The target was a DUF2190 domain-containing protein from Gammaproteobacteria.

Target sequence: MSALAEREGRKRDYPVKAGAVIAPNTPAVLVSGYLTTVDVLTGIAAGVTTFEVDNSLGADGAARAEVVTGEHKFSNAGDITIAHVGQTAYFVTDGQVSISDDTATRNAAGKITQVDVNGVWVSVGV

Starting minibinder sequence: SPPPLDPNDPEYQAYRRMAMEQLRANRRGETPPSSSFLPAEMSEAEIARNRAISEQVREEVRAEEA

All structures here were modelled and all binding effects predicted from them, with nothing measured.

## Mutant 1: L38D

In the presence of L38D, predicted binding appeared enhanced. In the binder's loop, L38 had rested against target K11, whereas the aspartate formed a salt bridge with target R10. An acidic side chain probably suited this basic patch better than a hydrophobic one. Neighbouring contacts changed too: binder P39 settled against target N25, V48 and T50, and binder E41 lost its salt bridge to target K73. This mutant became the incumbent, the best design so far and the base for further mutations.

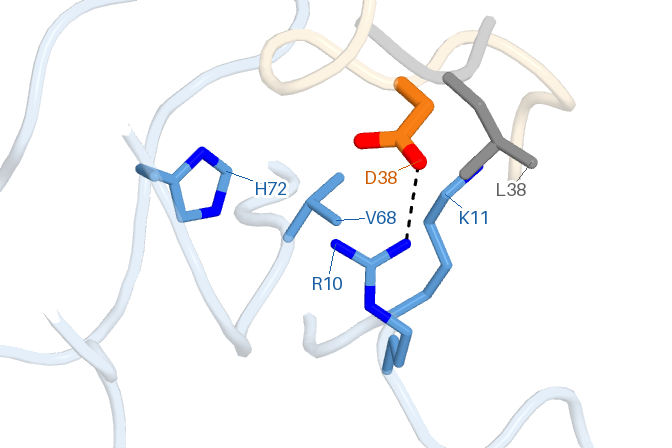
L38D near target R10 and K11, with the old side chain gray, the new one orange and target residues blue. Dashes in these pictures mark polar contacts in a single prediction; a bond that most other predictions lack is treated as absent in the text.

## Mutant 2: Q22R

The call for Q22R was that predicted binding went up. Glutamine and arginine both lay against target F51 from the binder's first helix, so the contacts did not explain the gain. A positive charge may have suited the nearby acidic target residues D13 and E66, although no salt bridge appeared. Q22R was carried forward.

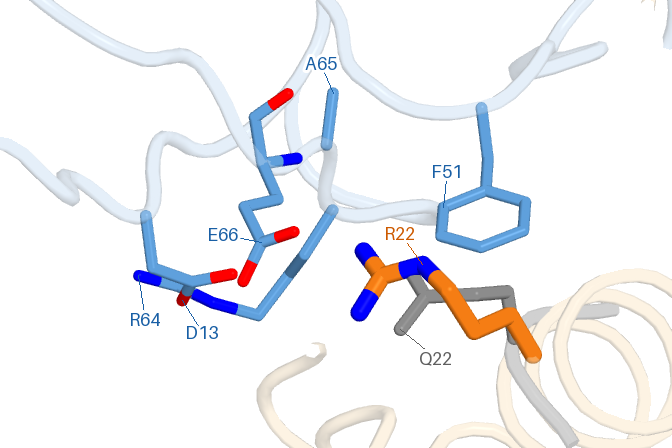
Q22R with target D13, F51 and E66.

## Mutant 3: L5A and F37Y

The variant with L5A and F37Y was predicted to be affinity-enhancing. Binder position 5 had no lasting contact with the target in either form. In the loop, Y37 kept the phenylalanine's backbone hydrogen bond to target K11 and its contact with target F51, while adding a hydrogen bond to target N25 and packing against target T50. That made the tyrosine the likelier contributor, though this mutant did not isolate it. Both mutations joined the incumbent.

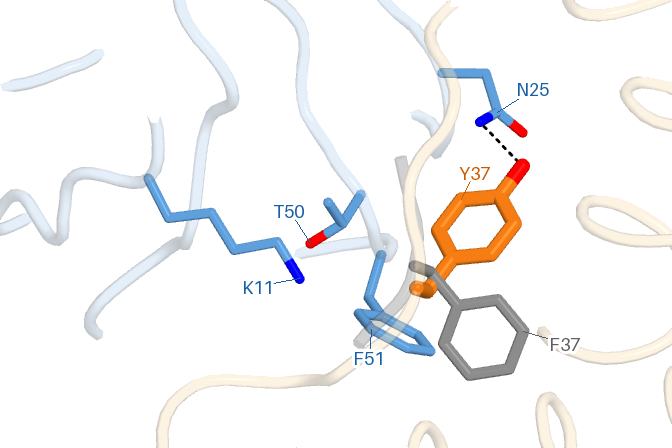
F37Y among target K11, N25, T50 and F51.

## Mutant 4: S35R and E46L

For predicted binding, S35R with E46L was severely detrimental, and the binder could not be placed reliably on the target. Its loop residue S35 had hydrogen-bonded to target K11 and E66 through both backbone and side chain, while E46, on its second helix, had made no steady contact. Arginine was plausibly too large for the serine's site, though E46L may have shared the blame. The incumbent stood.

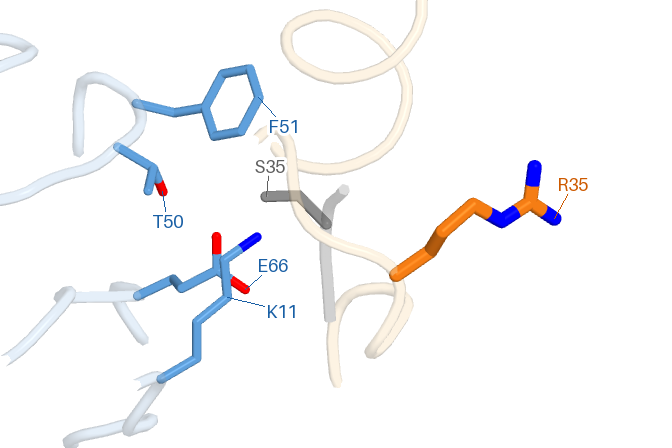
S35R laid onto the incumbent's pose, beside target K11, F51 and E66.

## Mutant 5: D38H and R58I

With D38H and R58I present, predicted binding appeared essentially unaffected. H38 gave up the salt bridge to target R10, and I58, on the second helix, traded a salt bridge to target E52 for packing against target E52 and D54. New contacts, including a salt bridge from binder R27 to target D54, may have compensated. Neither original bridge seemed indispensable, but the mutations were not kept.

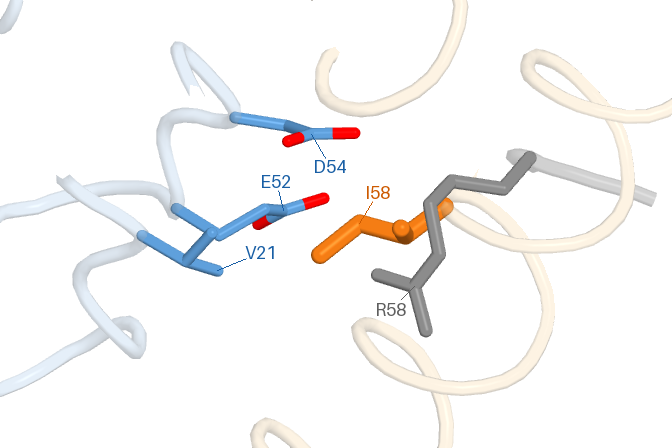
R58I beside target E52 and D54.

## Mutant 6: R22E and Y37E

The call for R22E with Y37E was that predicted binding fell sharply, and no trustworthy bound arrangement emerged. Binder R22 and Y37 had both leaned on target F51. Glutamates would probably cover that aromatic ring poorly, and one at position 22 would also bring negative charge near target D13 and E66. The two effects could not be separated, and both mutations were dropped.

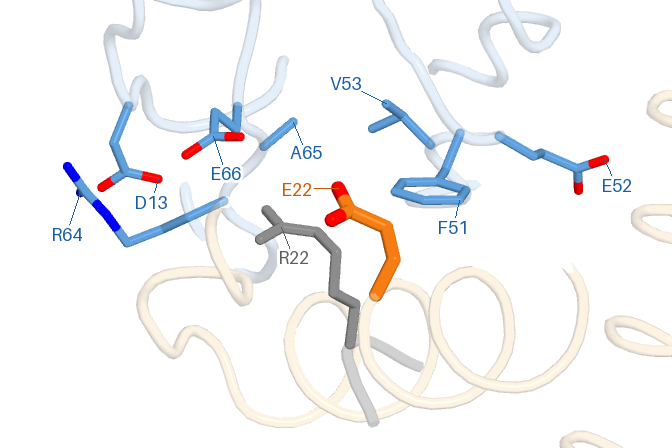
R22E with target D13, F51 and E66.

## Mutant 7: Y15W

Variant Y15W was annotated as affinity-lowering in the prediction. On the first helix, Y15 had both touched target F51 and hydrogen-bonded to the backbone of target T50. Tryptophan kept only the packing, and binder N26 and Y37 lost their hydrogen bonds to target R64 and N25, respectively. The larger ring, lacking a hydroxyl, may have shifted how the binder sat. Tyrosine stayed.

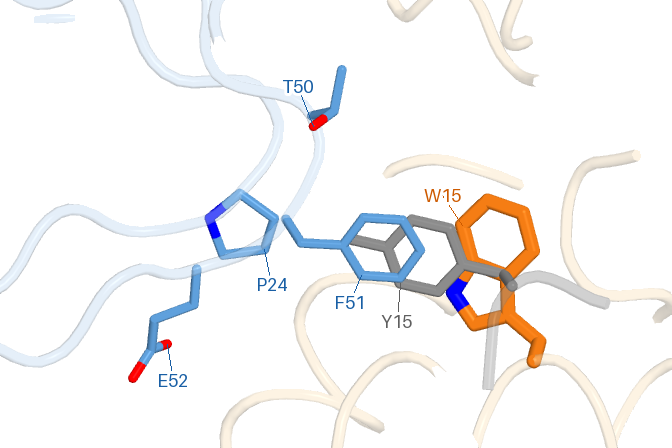
Y15W beside target T50 and F51.

## Mutant 8: S35N

For binding to the target, S35N was predicted to be detrimental. Asparagine still hydrogen-bonded to target K11 and E66, but its backbone bond to E66 disappeared, as did the bond from binder S34 to that glutamate. A new salt bridge between binder R22 and target D13 did not make up the difference. Even a modestly larger polar side chain seemed to disturb this part of the loop, and serine was retained.

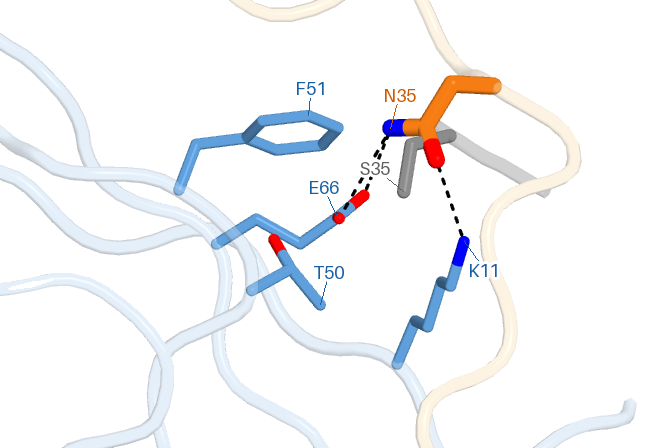
S35N with target K11, F51 and E66.

## Mutant 9: R22H and E41R

In the presence of R22H and E41R, modelled binding appeared greatly diminished. H22 still met target F51, but loop position 41 lost its contact with target W121. Binder Y37 also came away from target F51, and binder P39 from target T50. A shorter, largely uncharged residue at 22 or the charge reversal at 41 could have been responsible. Neither was kept.

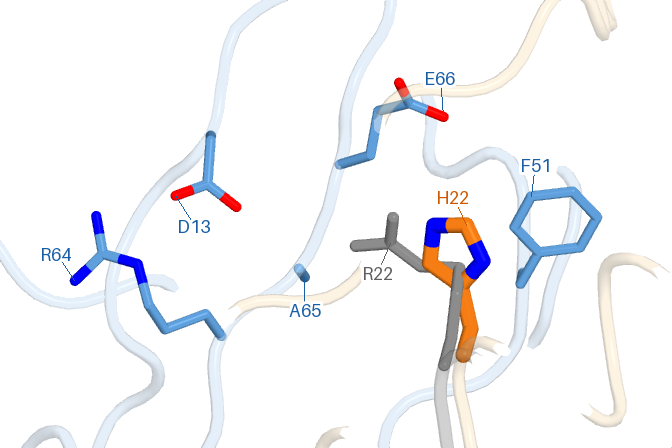
R22H near target D13, F51 and E66.

## Mutant 10: Y15L

For Y15L, the call was a steep drop in predicted binding. Leucine reached target F51 but could not hydrogen-bond to the backbone of target T50. Together with Y15W, this suggested that hydrophobic contact alone was insufficient, and that tyrosine's ring and hydroxyl served the site together. The incumbent was unchanged.

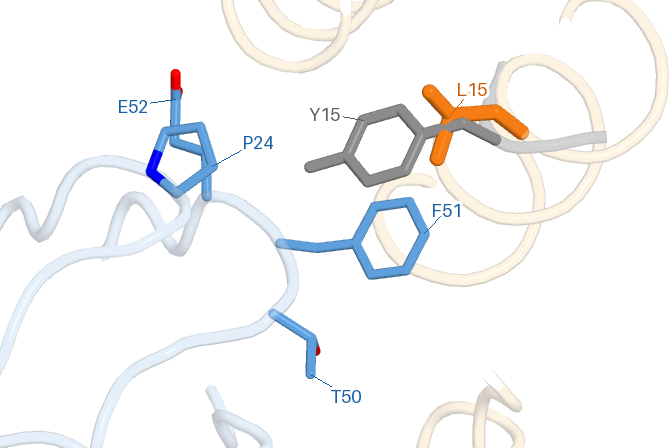
Y15L next to target T50 and F51.

## Mutant 11: P39A

Variant P39A was predicted to be affinity-lowering. The loop proline had nestled against target T50 and V68, whereas alanine only grazed target N25. The adjacent salt bridge from binder D38 to target R10 also vanished. Proline's ring probably supplied packing surface while restraining the loop's shape, and it remained in the incumbent.

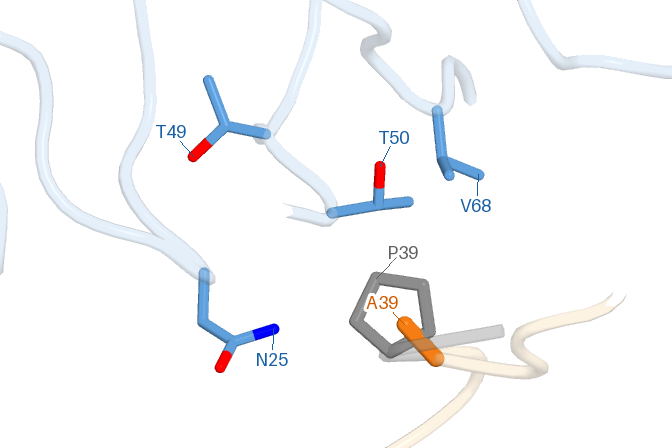
P39A among target N25, T50 and V68.

## Mutant 12: A19G and S35L

For computed binding, A19G with S35L was strongly detrimental. On the first helix, glycine lost the alanine's contact with target F51. L35 kept a backbone bond to target K11 but lost the serine's other hydrogen bonds. Binder M18 also left target F51, and binder Y15 lost its bond to target T50. Either a looser helix or a bulky nonpolar group in a polar site could have done the damage, and both mutations were discarded.

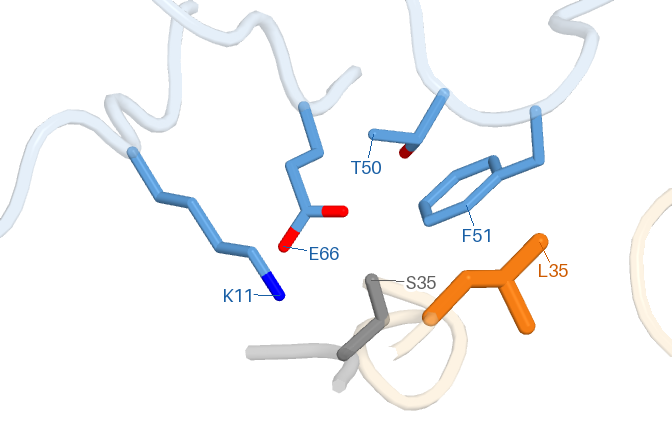
S35L with target K11, T50, F51 and E66.

## Mutant 13: N26S

With N26S, predicted binding appeared much diminished. From the first helix, N26 had lain against target A63 and hydrogen-bonded to the backbone of target R64. Serine merely brushed that area, probably because it was too short to span the gap. Being polar did not seem enough without the reach, and asparagine stayed.

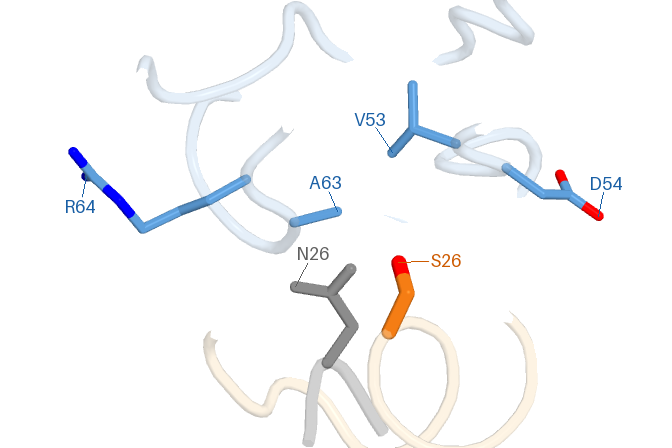
N26S near target A63 and R64.

## Mutant 14: R58F

The call for R58F was that predicted binding stayed about flat. Phenylalanine gave up the salt bridge to target E52 and only skimmed target D54, while binder M42 gained a contact with target V48. As with the earlier isoleucine, the result suggested a tolerant position whose salt bridge added little on balance. The incumbent kept R58.

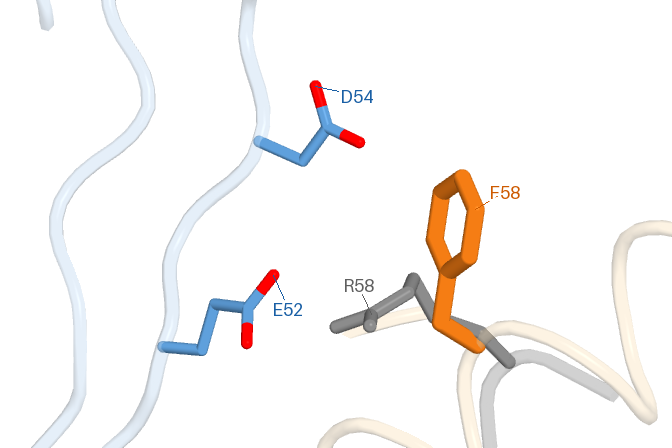
R58F beside target E52 and D54.

## Mutant 15: I47K and A52E

The variant carrying I47K and A52E, both on the second helix, was predicted to be affinity-enhancing. K47 lay against target N25 as isoleucine had, and binder position 52 made no steady contact before or after. In the loop, P39 gained packing with target N25 and V48, and A40 with target H72, while binder S34, S35 and Y37 lost hydrogen bonds. These mixed changes did not clearly explain the gain or single out either mutation. This mutant became the incumbent.

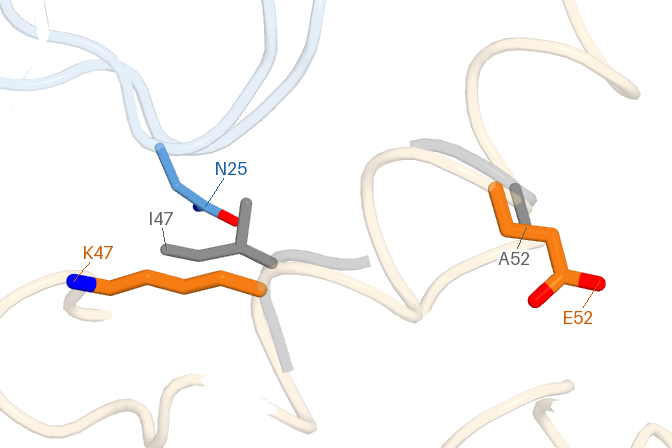
Binder mutations I47K and A52E with target N25.

## Mutant 16: N26R and D38Y

For predicted binding, N26R with D38Y was highly detrimental, leaving the binder's placement uncertain. The pair removed the side chains that had bonded to the backbone of target R64 and paired with target R10. Since N26S alone had been costly and a mutant containing D38H had been tolerated, N26R was the stronger suspect, though unproven. Neither mutation was adopted.

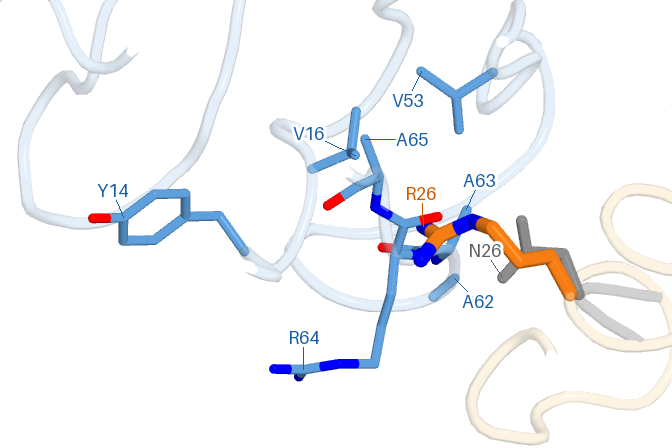
N26R laid onto the incumbent's pose, near target V53, A63 and R64.

## Mutant 17: S36Y and R62Y

In the presence of S36Y and R62Y, computed binding appeared largely unaffected. Loop position 36 had only glancing contact with target K11 as either residue. On the second helix, Y62 replaced a salt bridge to target D54 with a hydrogen bond, which may have been a roughly even exchange. The incumbent stood.

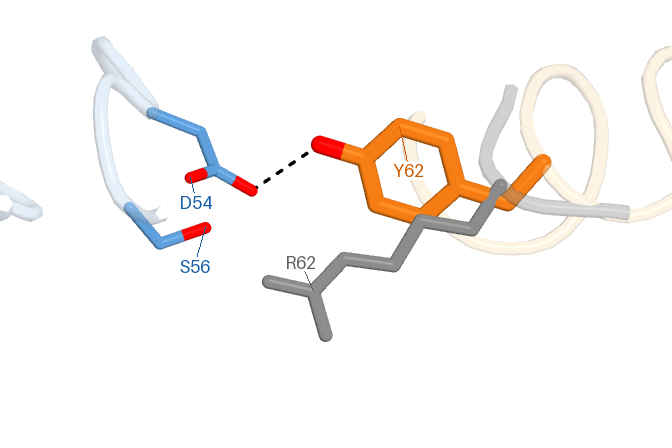
R62Y beside target D54 and S56.

## Mutant 18: Y15E and R51Y

For Y15E with R51Y, the call was that predicted binding went far down, with no dependable model of the complex. Y15E removed the tyrosine that had engaged target T50 and F51. On the second helix, R51Y replaced an arginine that had rested on target P24 and hydrogen-bonded to target T26. Earlier losses at binder position 15 suggested that Y15E could have sufficed, so the cost of R51Y remained unknown. Both were dropped.

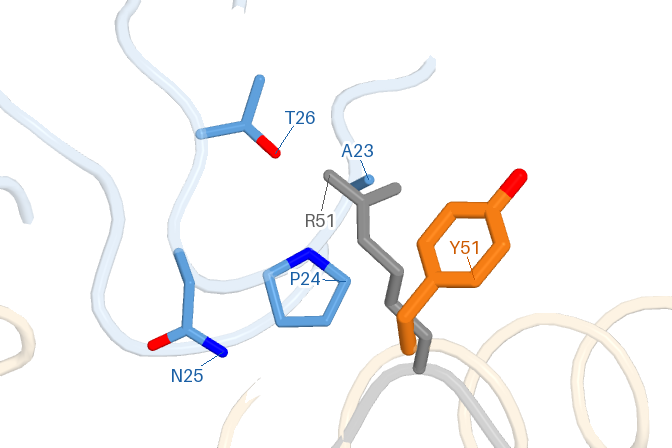
R51Y with target A23, P24, N25 and T26.

## Mutant 19: Y37F

Variant Y37F, restoring the starting residue, was predicted to be affinity-lowering. Phenylalanine kept the backbone bond to target K11 and the contact with target F51 but no longer met target T50, and binder R62 lost its salt bridge to target D54. This isolated a benefit of tyrosine, perhaps through fuller packing, since its hydrogen bond to target N25 was already absent from the incumbent. Y37 was retained.

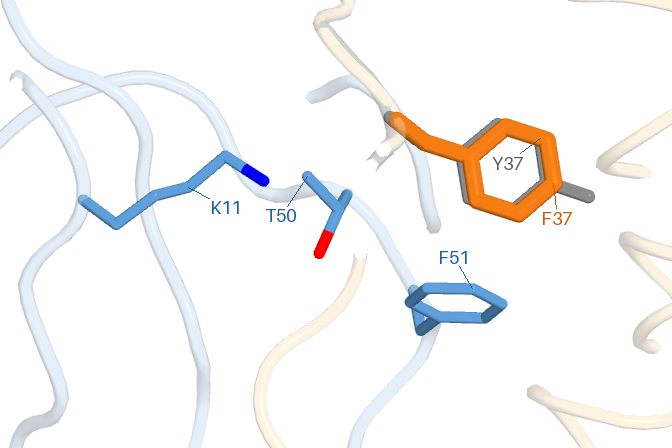
Y37F among target K11, T50 and F51.

## The final design and what the predictions favored

The best design was mutant 15, which carried L5A, Q22R, F37Y, L38D, I47K and A52E and was predicted to bind far better than the start, with a confidently modelled interface.

Final sequence: SPPPADPNDPEYQAYRRMAMERLRANRRGETPPSSSYDPAEMSEAEKARNREISEQVREEVRAEEA

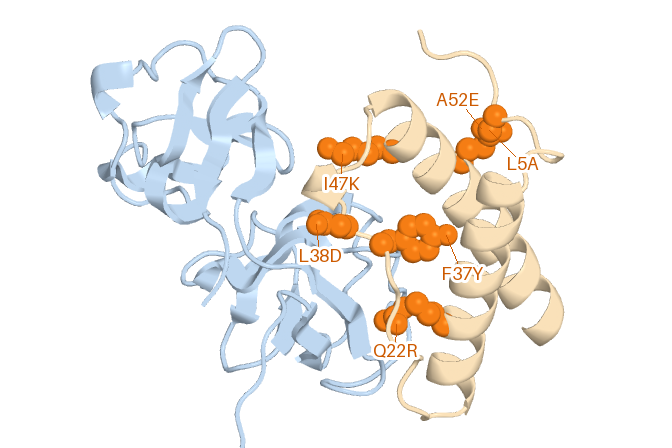
The final complex, with the target pale blue, the binder pale orange and side chains that differ from the start as orange spheres.

The predictions favored a binder that surrounded target F51, using Y15, M18, A19 and R22 from its first helix and S35 and Y37 from its loop. Around that patch, they preferred closely fitted hydrogen bonds: tyrosine at 15 for the backbone of target T50, asparagine at 26 for the backbone of target R64, and a small serine at 35 for target K11 and E66. They also favored arginine over glutamine at 22, tyrosine over phenylalanine at 37, aspartate over leucine at 38 and proline over alanine at 39. Binder K47 and E52 helped as a pair, for unclear reasons.

Binder positions 36, 58 and 62 tolerated the substitutions tried, without gain. The changes to avoid, by these predictions, were swapping Y15 for another hydrophobic residue, shortening N26, enlarging S35 and removing P39. Acidic residues facing target F51 also looked unfavorable, although that evidence came only from double mutants.